User: The target is the YlqD protein from Brochothrix: MNILQRIQVKRVLTTEALEHIQESFDLKKKQLQMEIEQLKFQQKKQLHLSKQPEDKITAYFVNEIEKREEQLAIIVYEGDQLNILPLGSEIIEREVEALVPIKVGDQWSSIQTNKEIVIKDDIIIEIRTR

The starting nanobody, numbered sequentially along the chain, is: EVQLVESGGGLVQPGGSLRLSCAASGVTSSNYRMGWFRQAPGKGREFVATHDTDYGGGRTNYADSVKGRFTISRDNAGNSVYLQMNSLRAEDTAVYYCLFSPLDYAGLGGENAYWGQGTQVTVSS

A model of the two together, with the target as the first chain:
Amino acid sequence: MNILQRIQVKRVLTTEALEHIQESFDLKKKQLQMEIEQLKFQQKKQLHLSKQPEDKITAYFVNEIEKREEQLAIIVYEGDQLNILPLGSEIIEREVEALVPIKVGDQWSSIQTNKEIVIKDDIIIEIRTR
Amino acid sequence: EVQLVESGGGLVQPGGSLRLSCAASGVTSSNYRMGWFRQAPGKGREFVATHDTDYGGGRTNYADSVKGRFTISRDNAGNSVYLQMNSLRAEDTAVYYCLFSPLDYAGLGGENAYWGQGTQVTVSS
């Protein structure tokens, strides 16, 4: 019988890893900024041309812009946090699931141990049991 | 689904203090980040303070603009976070938003983040 076990994947923050993550953040920032500007432009156009009431138009666009502002704030924050972490720090990258075979006679506490995978520059360097 | 309720905002004189509260309900993870961001009229939303439960050993972080004046704390019995704001200034006037983000998923951006509706803080003489 198999059960699912969640395993954290941690990445060692090397210079190369930091550069790749920051490039990803910069691309996401740029995309969100462009979407916000497009929404502001569409709002202005709709207010002058639409048959809908101004309250409905404003509420829709304010909500859509707020969603992007929220995502942008998180990306800026996470980018700033990465810049102050020492190189060699481990950051949580993702969580994966593993199928773990179990049978009668197994120690339950041994199955319940937390496991972590540590990667450095695309190489698994450690598999921890906590 | 996580729901956040902020409270504690209001009008205060420069040099005064306020304490913000954020209660999270519907939390299914024991490992998460909570914190505060703020947004002044016509400006983007900016980081103020965060507190992690288990990730990083209960780490706290502060924006440079609030270090020494603001203190974030957590109620370990409940899923609540507090922001003690001392020595308030006009520049602190903003809507303050509570953030909740699970730490068992480290995706980029705010895709798994939850936000409160905000509480107004106004610092005026």

Expert: Every structure and binding outcome here is a prediction, with no experimental measurement behind it.

User: Is L108M, in the binder's CDR3, harmful or helpful to the complex?

Expert: Neither; it is predicted to be roughly neutral. Leu108 rests against the target's Phe25, and methionine does the same. Either hydrophobic side chain seems to suit that ring, and the starting sequence remains the working design.

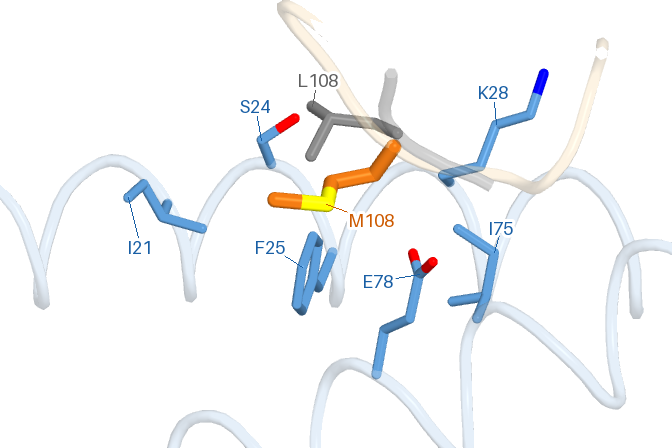
L108M is shown near target Ser24, Phe25 and Lys28, with the old side chain gray, the new one orange and target residues blue. Here and below, any dashes link polar atoms that lie close in one sampled model; the text counts only contacts that most of the models share.

User: Does the design with N31Y in CDR1 and T50F in CDR2 lose affinity?

Expert: Yes, it loses predicted affinity, so neither swap is kept. Binder Asn31 has no steady contact, but Thr50 lies against target Tyr77 and hydrogen-bonds to it. Phenylalanine is bulkier and cannot make that bond, which may matter. However, the variant has no reliably modelled binding position, and neither swap can be blamed alone.

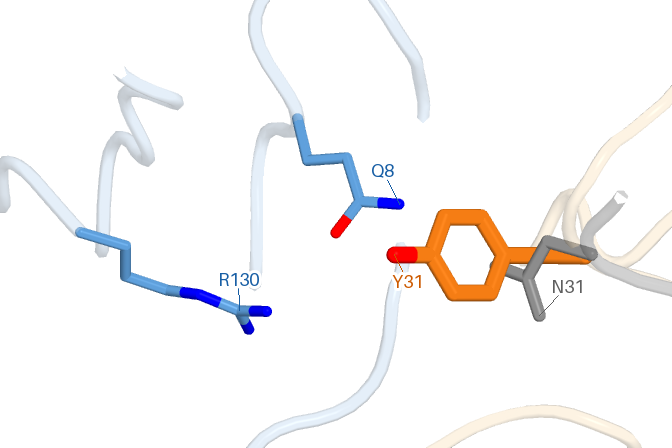
N31Y is laid onto the earlier design's pose, near target Gln8 and Arg130.

User: I only have budget for designs that improve binding. Does R33G, in CDR1, qualify?

Expert: It doesn't; predicted binding goes down. Binder Arg33 leans on target Tyr77, and glycine has no side chain to offer that ring. Lost packing is a plausible cause, though the new complex is too uncertain to show its contacts. Arg33 stays.

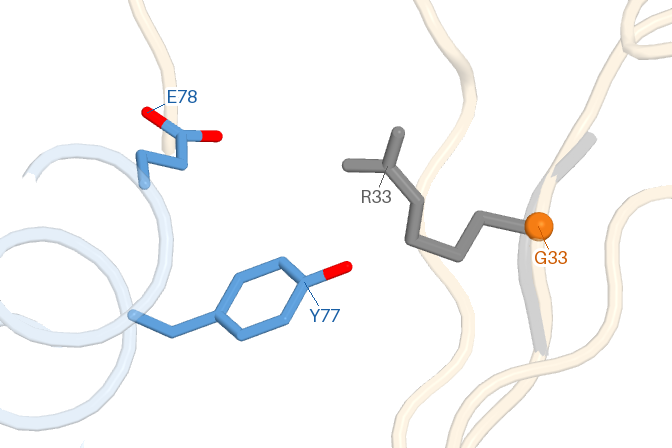
R33G is laid onto the earlier design's pose, beside target Tyr77 and Glu78.

User: Compared with the working design, does R33Y improve binding?

Expert: Yes, modelled binding improves, and R33Y joins the working design. Tyrosine keeps the contact with target Tyr77 and adds both packing and a hydrogen bond with Glu78. A broad ring with a polar tip appears to suit these neighboring helix residues.

Elsewhere, binder Asn31 gains a hydrogen bond to target Gln8 and contact with Ile92, while binder Asp104 is no longer close to the like-charged target Glu95. Binder Arg45 and Tyr55 lose their packing with target Ala73 and Ile92, respectively.

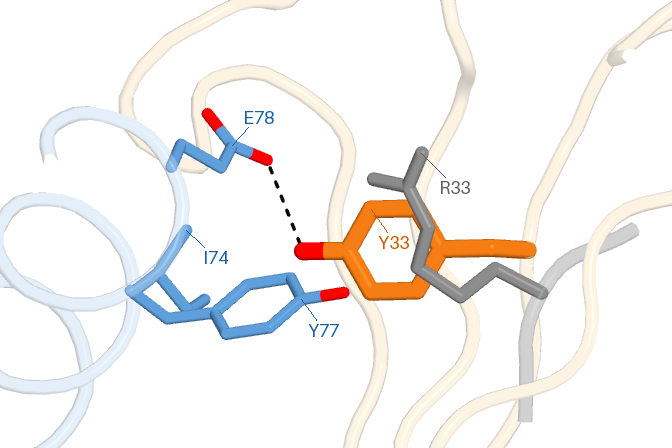
R33Y is shown with target Ile74, Tyr77 and Glu78.

User: Does S101R, in CDR3, help or harm the complex?

Expert: It is predicted to help, and it is carried forward. Binder Ser101 hydrogen-bonds to target Glu78, whereas arginine forms a salt bridge there and also lies against Ile74. Its positive tip and long hydrocarbon stem probably suit an acid beside a hydrophobic residue. Binder Tyr105 meanwhile loses contact with target Ile91.

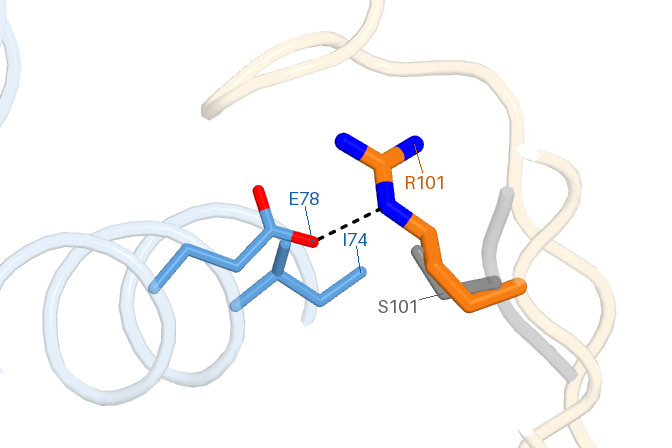
S101R is shown with target Ile74 and Glu78.

User: Does pairing Y33H with the CDR3 swap D104V cost affinity?

Expert: Yes, the predicted loss is large, and both are dropped. Where Tyr33 engages target Tyr77 and Glu78, the smaller histidine only grazes Tyr77, and binder Asn61 loses its hydrogen bond to that ring's residue too. Asp104 only brushes target Arg94, and valine brushes Ile92 and Arg94. The contacts point toward position 33, but this pair cannot separate the effects.

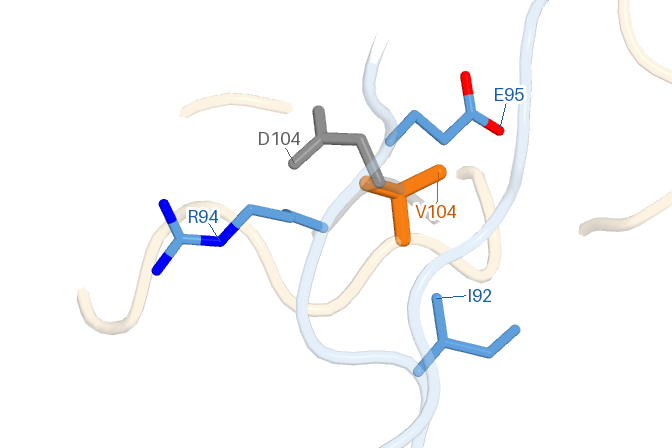
D104V is shown near target Ile92, Arg94 and Glu95, with the old binder laid onto the new pose.

User: Does N31S together with Y33R earn a place in my budget?

Expert: No; computed binding falls, so the working design stands. Binder Asn31 now hydrogen-bonds to target Gln8 and Glu95, and serine keeps only the Gln8 bond. Arg33 retains target Tyr77 but trades tyrosine's packing and hydrogen bond at Glu78 for a salt bridge, while binder Arg101 loses its hold on target Ile74. New contacts from the binder's Ser30 backbone to target Glu95, and from binder Tyr105 to target Ile91, apparently do not compensate.

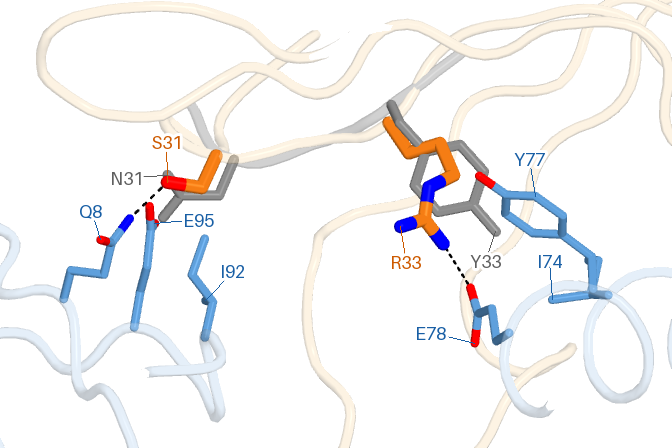
N31S and Y33R are shown with target Gln8, Tyr77, Glu78 and Glu95.

User: Does R101Q bind better than the working design?

Expert: No, predicted binding declines, and Arg101 stays. Glutamine is shorter and uncharged, and it only skims target Ile74 and Glu78. Losing arginine's packing and salt bridge likely outweighs a new contact between binder Asn61 and target Gln81.

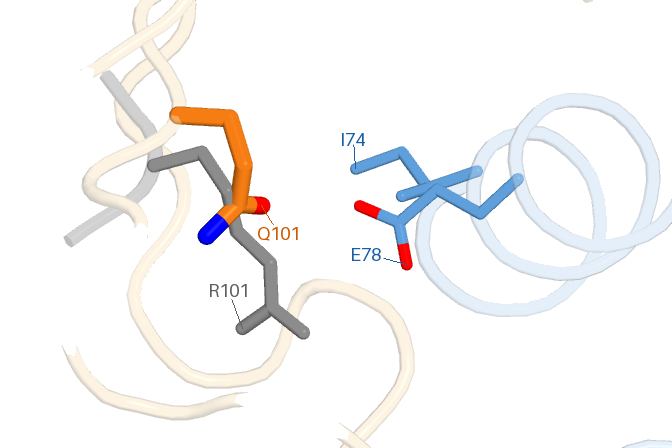
R101Q is shown with target Ile74 and Glu78.

User: Are S30Y in CDR1 and L108V in CDR3 harmful or helpful together?

Expert: Neither; the prediction is about level, and they are not adopted. Binder Ser30 hydrogen-bonds to target Glu95, while tyrosine merely grazes target Arg6. Val108 sits against target Ser24 in place of leucine's contact with Phe25. Either the old contacts matter little or the swaps offset each other.

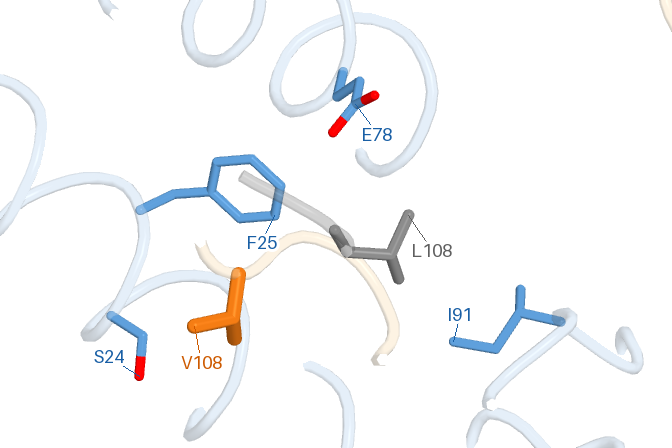
L108V is shown near target Ser24 and Phe25.

User: Does N31S alone lose affinity?

Expert: No, predicted affinity is preserved, though without a gain Asn31 stays. Serine keeps the hydrogen bond to target Gln8, gives up the one to Glu95 and picks up contact with Ile92. This suggests that Y33R is the costly half of the earlier pair.

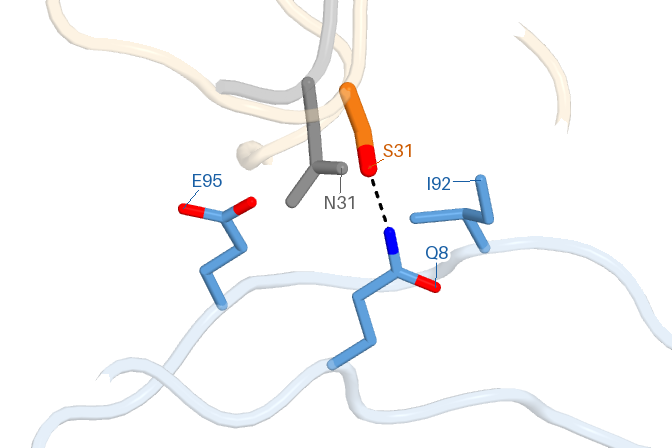
N31S is shown with target Gln8, Ile92 and Glu95.

User: With my budget limited to improvements, does Y105I in CDR3 qualify?

Expert: It doesn't; expected binding is flat, so Tyr105 remains. The tyrosine rests on target Glu93, whereas isoleucine finds no steady partner, and binder Leu108 gains contact with target Lys28. In this design, position 105 seems to contribute little.

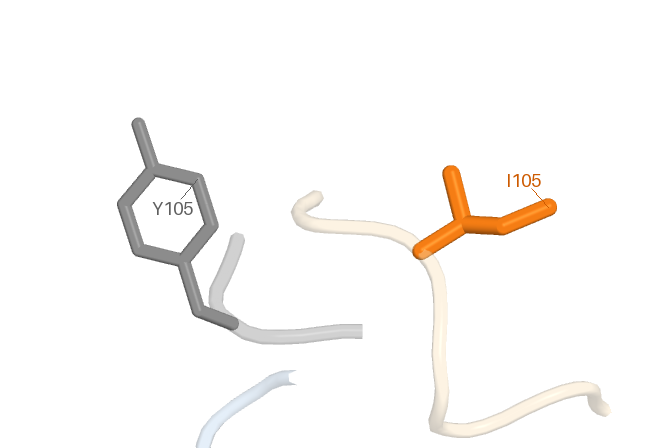
Y105I is shown with the old binder laid onto the new pose and no target residue close enough to draw.

User: Against the working design, do the CDR3 swaps P102V and D104G improve binding?

Expert: Yes, predicted binding improves, and both enter the working design. Their own contacts do not explain it: neither residue at 102 touches the target steadily, Asp104 only grazes target Arg94, and glycine only grazes Ile92, Glu93 and Arg94.

The gain appears at binder Tyr105, which now hydrogen-bonds to target Arg11 and nestles against Ile21 and Phe25. Removing a rigid proline and adding a flexible glycine may let the loop seat this ring, though neither swap can take the credit alone.

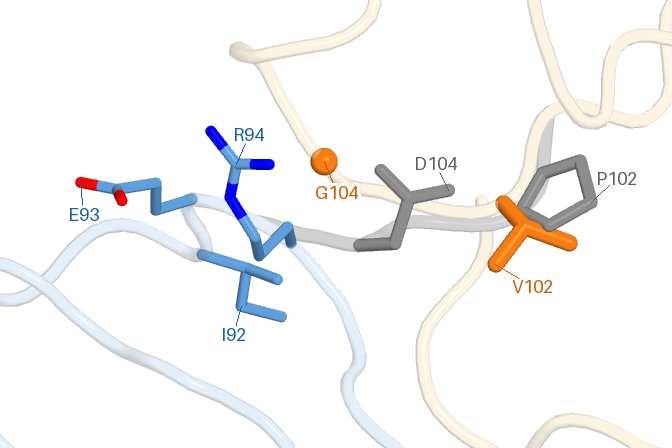
P102V and D104G are shown near target Ile92, Glu93 and Arg94, with the old binder laid onto the new pose.

User: Is A106G, in the same loop, harmful or helpful?

Expert: Harmful, by the prediction, so Ala106 stays. Glycine preserves the backbone-to-backbone hydrogen bond with target Glu93 but loses alanine's packing against Glu93 and Arg94. Binder Tyr105 also loses its packing with target Ile92 and its backbone bond to Glu93, and binder Leu108 loses a backbone hydrogen bond to target Gln71. The methyl group may both fill space and steady the loop.

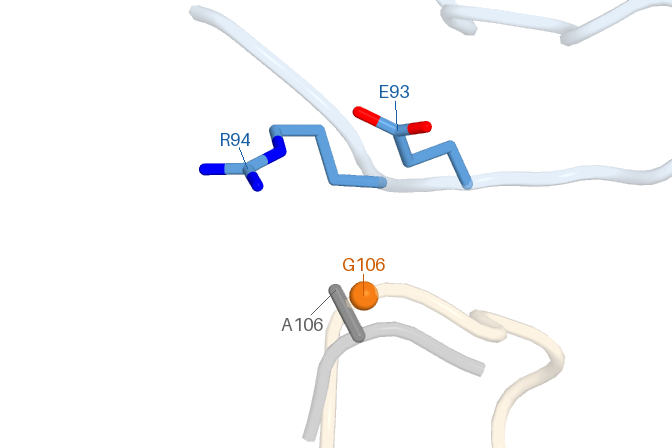
A106G is shown with target Glu93 and Arg94.

User: Does the Y105L design lose affinity?

Expert: Yes, modelled affinity drops, and the swap is set aside. Tyr105 now contacts target Ile21, Phe25, Ile91, Ile92 and Glu93, hydrogen-bonds to Arg11 and Glu93, and pairs its backbone with Ile92 and Glu93. Leucine retains only the packing with Ile21, Ile91 and Glu93 and the backbone bond to Glu93. Binder Ala106 and Leu108 lose some packing too. Hydrophobicity alone seems unable to replace the ring and its hydroxyl.

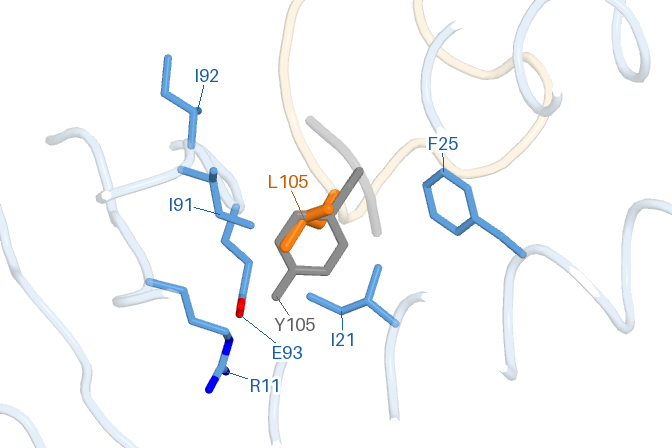
Y105L is shown among target Arg11, Ile21, Phe25, Ile91, Ile92 and Glu93.

User: Does Y105N qualify for my budget?

Expert: It doesn't; predicted binding goes down, and Tyr105 is retained. Tyrosine's network shrinks to a faint touch on target Glu93. Binder Ala106 loses contact with target Arg94, and binder Leu108 loses its backbone bond to target Gln71. Asparagine can form hydrogen bonds, but it is probably too short and polar for this partly hydrophobic site.

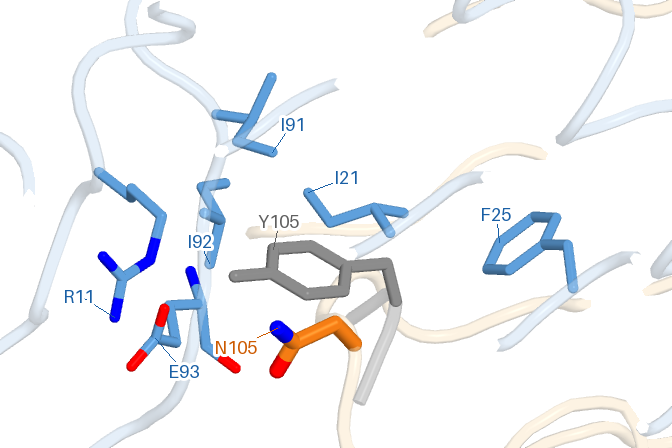
Y105N is shown among target Arg11, Ile21, Phe25, Ile91, Ile92 and Glu93.

User: Which design is best overall?

Expert: The one carrying R33Y, S101R, P102V and D104G, which has a confidently modelled interface and is predicted to bind far better than the start: EVQLVESGGGLVQPGGSLRLSCAASGVTSSNYYMGWFRQAPGKGREFVATHDTDYGGGRTNYADSVKGRFTISRDNAGNSVYLQMNSLRAEDTAVYYCLFRVLGYAGLGGENAYWGQGTQVTVSS

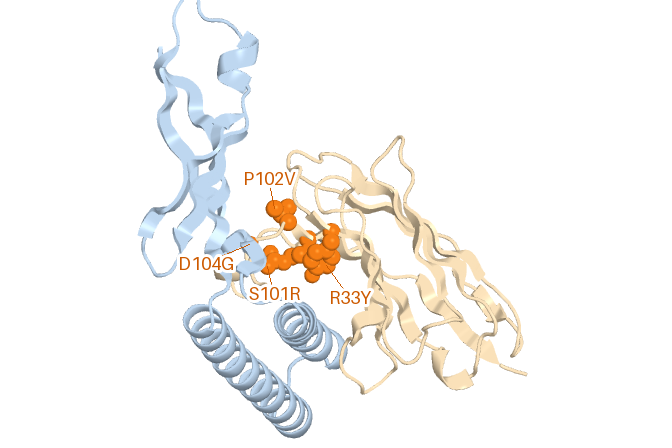
The whole final complex is shown with the target pale blue, the binder pale orange and the side chains that differ from the start as orange spheres.

User: What does this target want from a binder?

Expert: Along the target helix bearing Ile74, Tyr77 and Glu78, the predictions favor side chains that combine packing with a polar bond: tyrosine at binder position 33 and arginine at 101. Binder Phe37, Phe47, Thr50 and Asn61 surround target Tyr77, binder Leu99 and Trp115 cover target Ile74, and binder Arg45 forms salt bridges with target Glu66 and Glu70, though no swap isolates these supporting residues.

At the target strand from Ile91 to Arg94 and the nearby Ile21 and Phe25, the predictions favor a CDR3 with Val102 and Gly104 together, tyrosine's ring and hydroxyl at 105, and alanine's methyl at 106. Binder positions 31 and 108 appear to tolerate conservative swaps.

They disfavor glycine or arginine at 33, glutamine at 101, glycine at 106, and leucine or asparagine at 105 once the tyrosine is seated. They also weigh against N31Y with T50F and, most strongly, Y33H with D104V.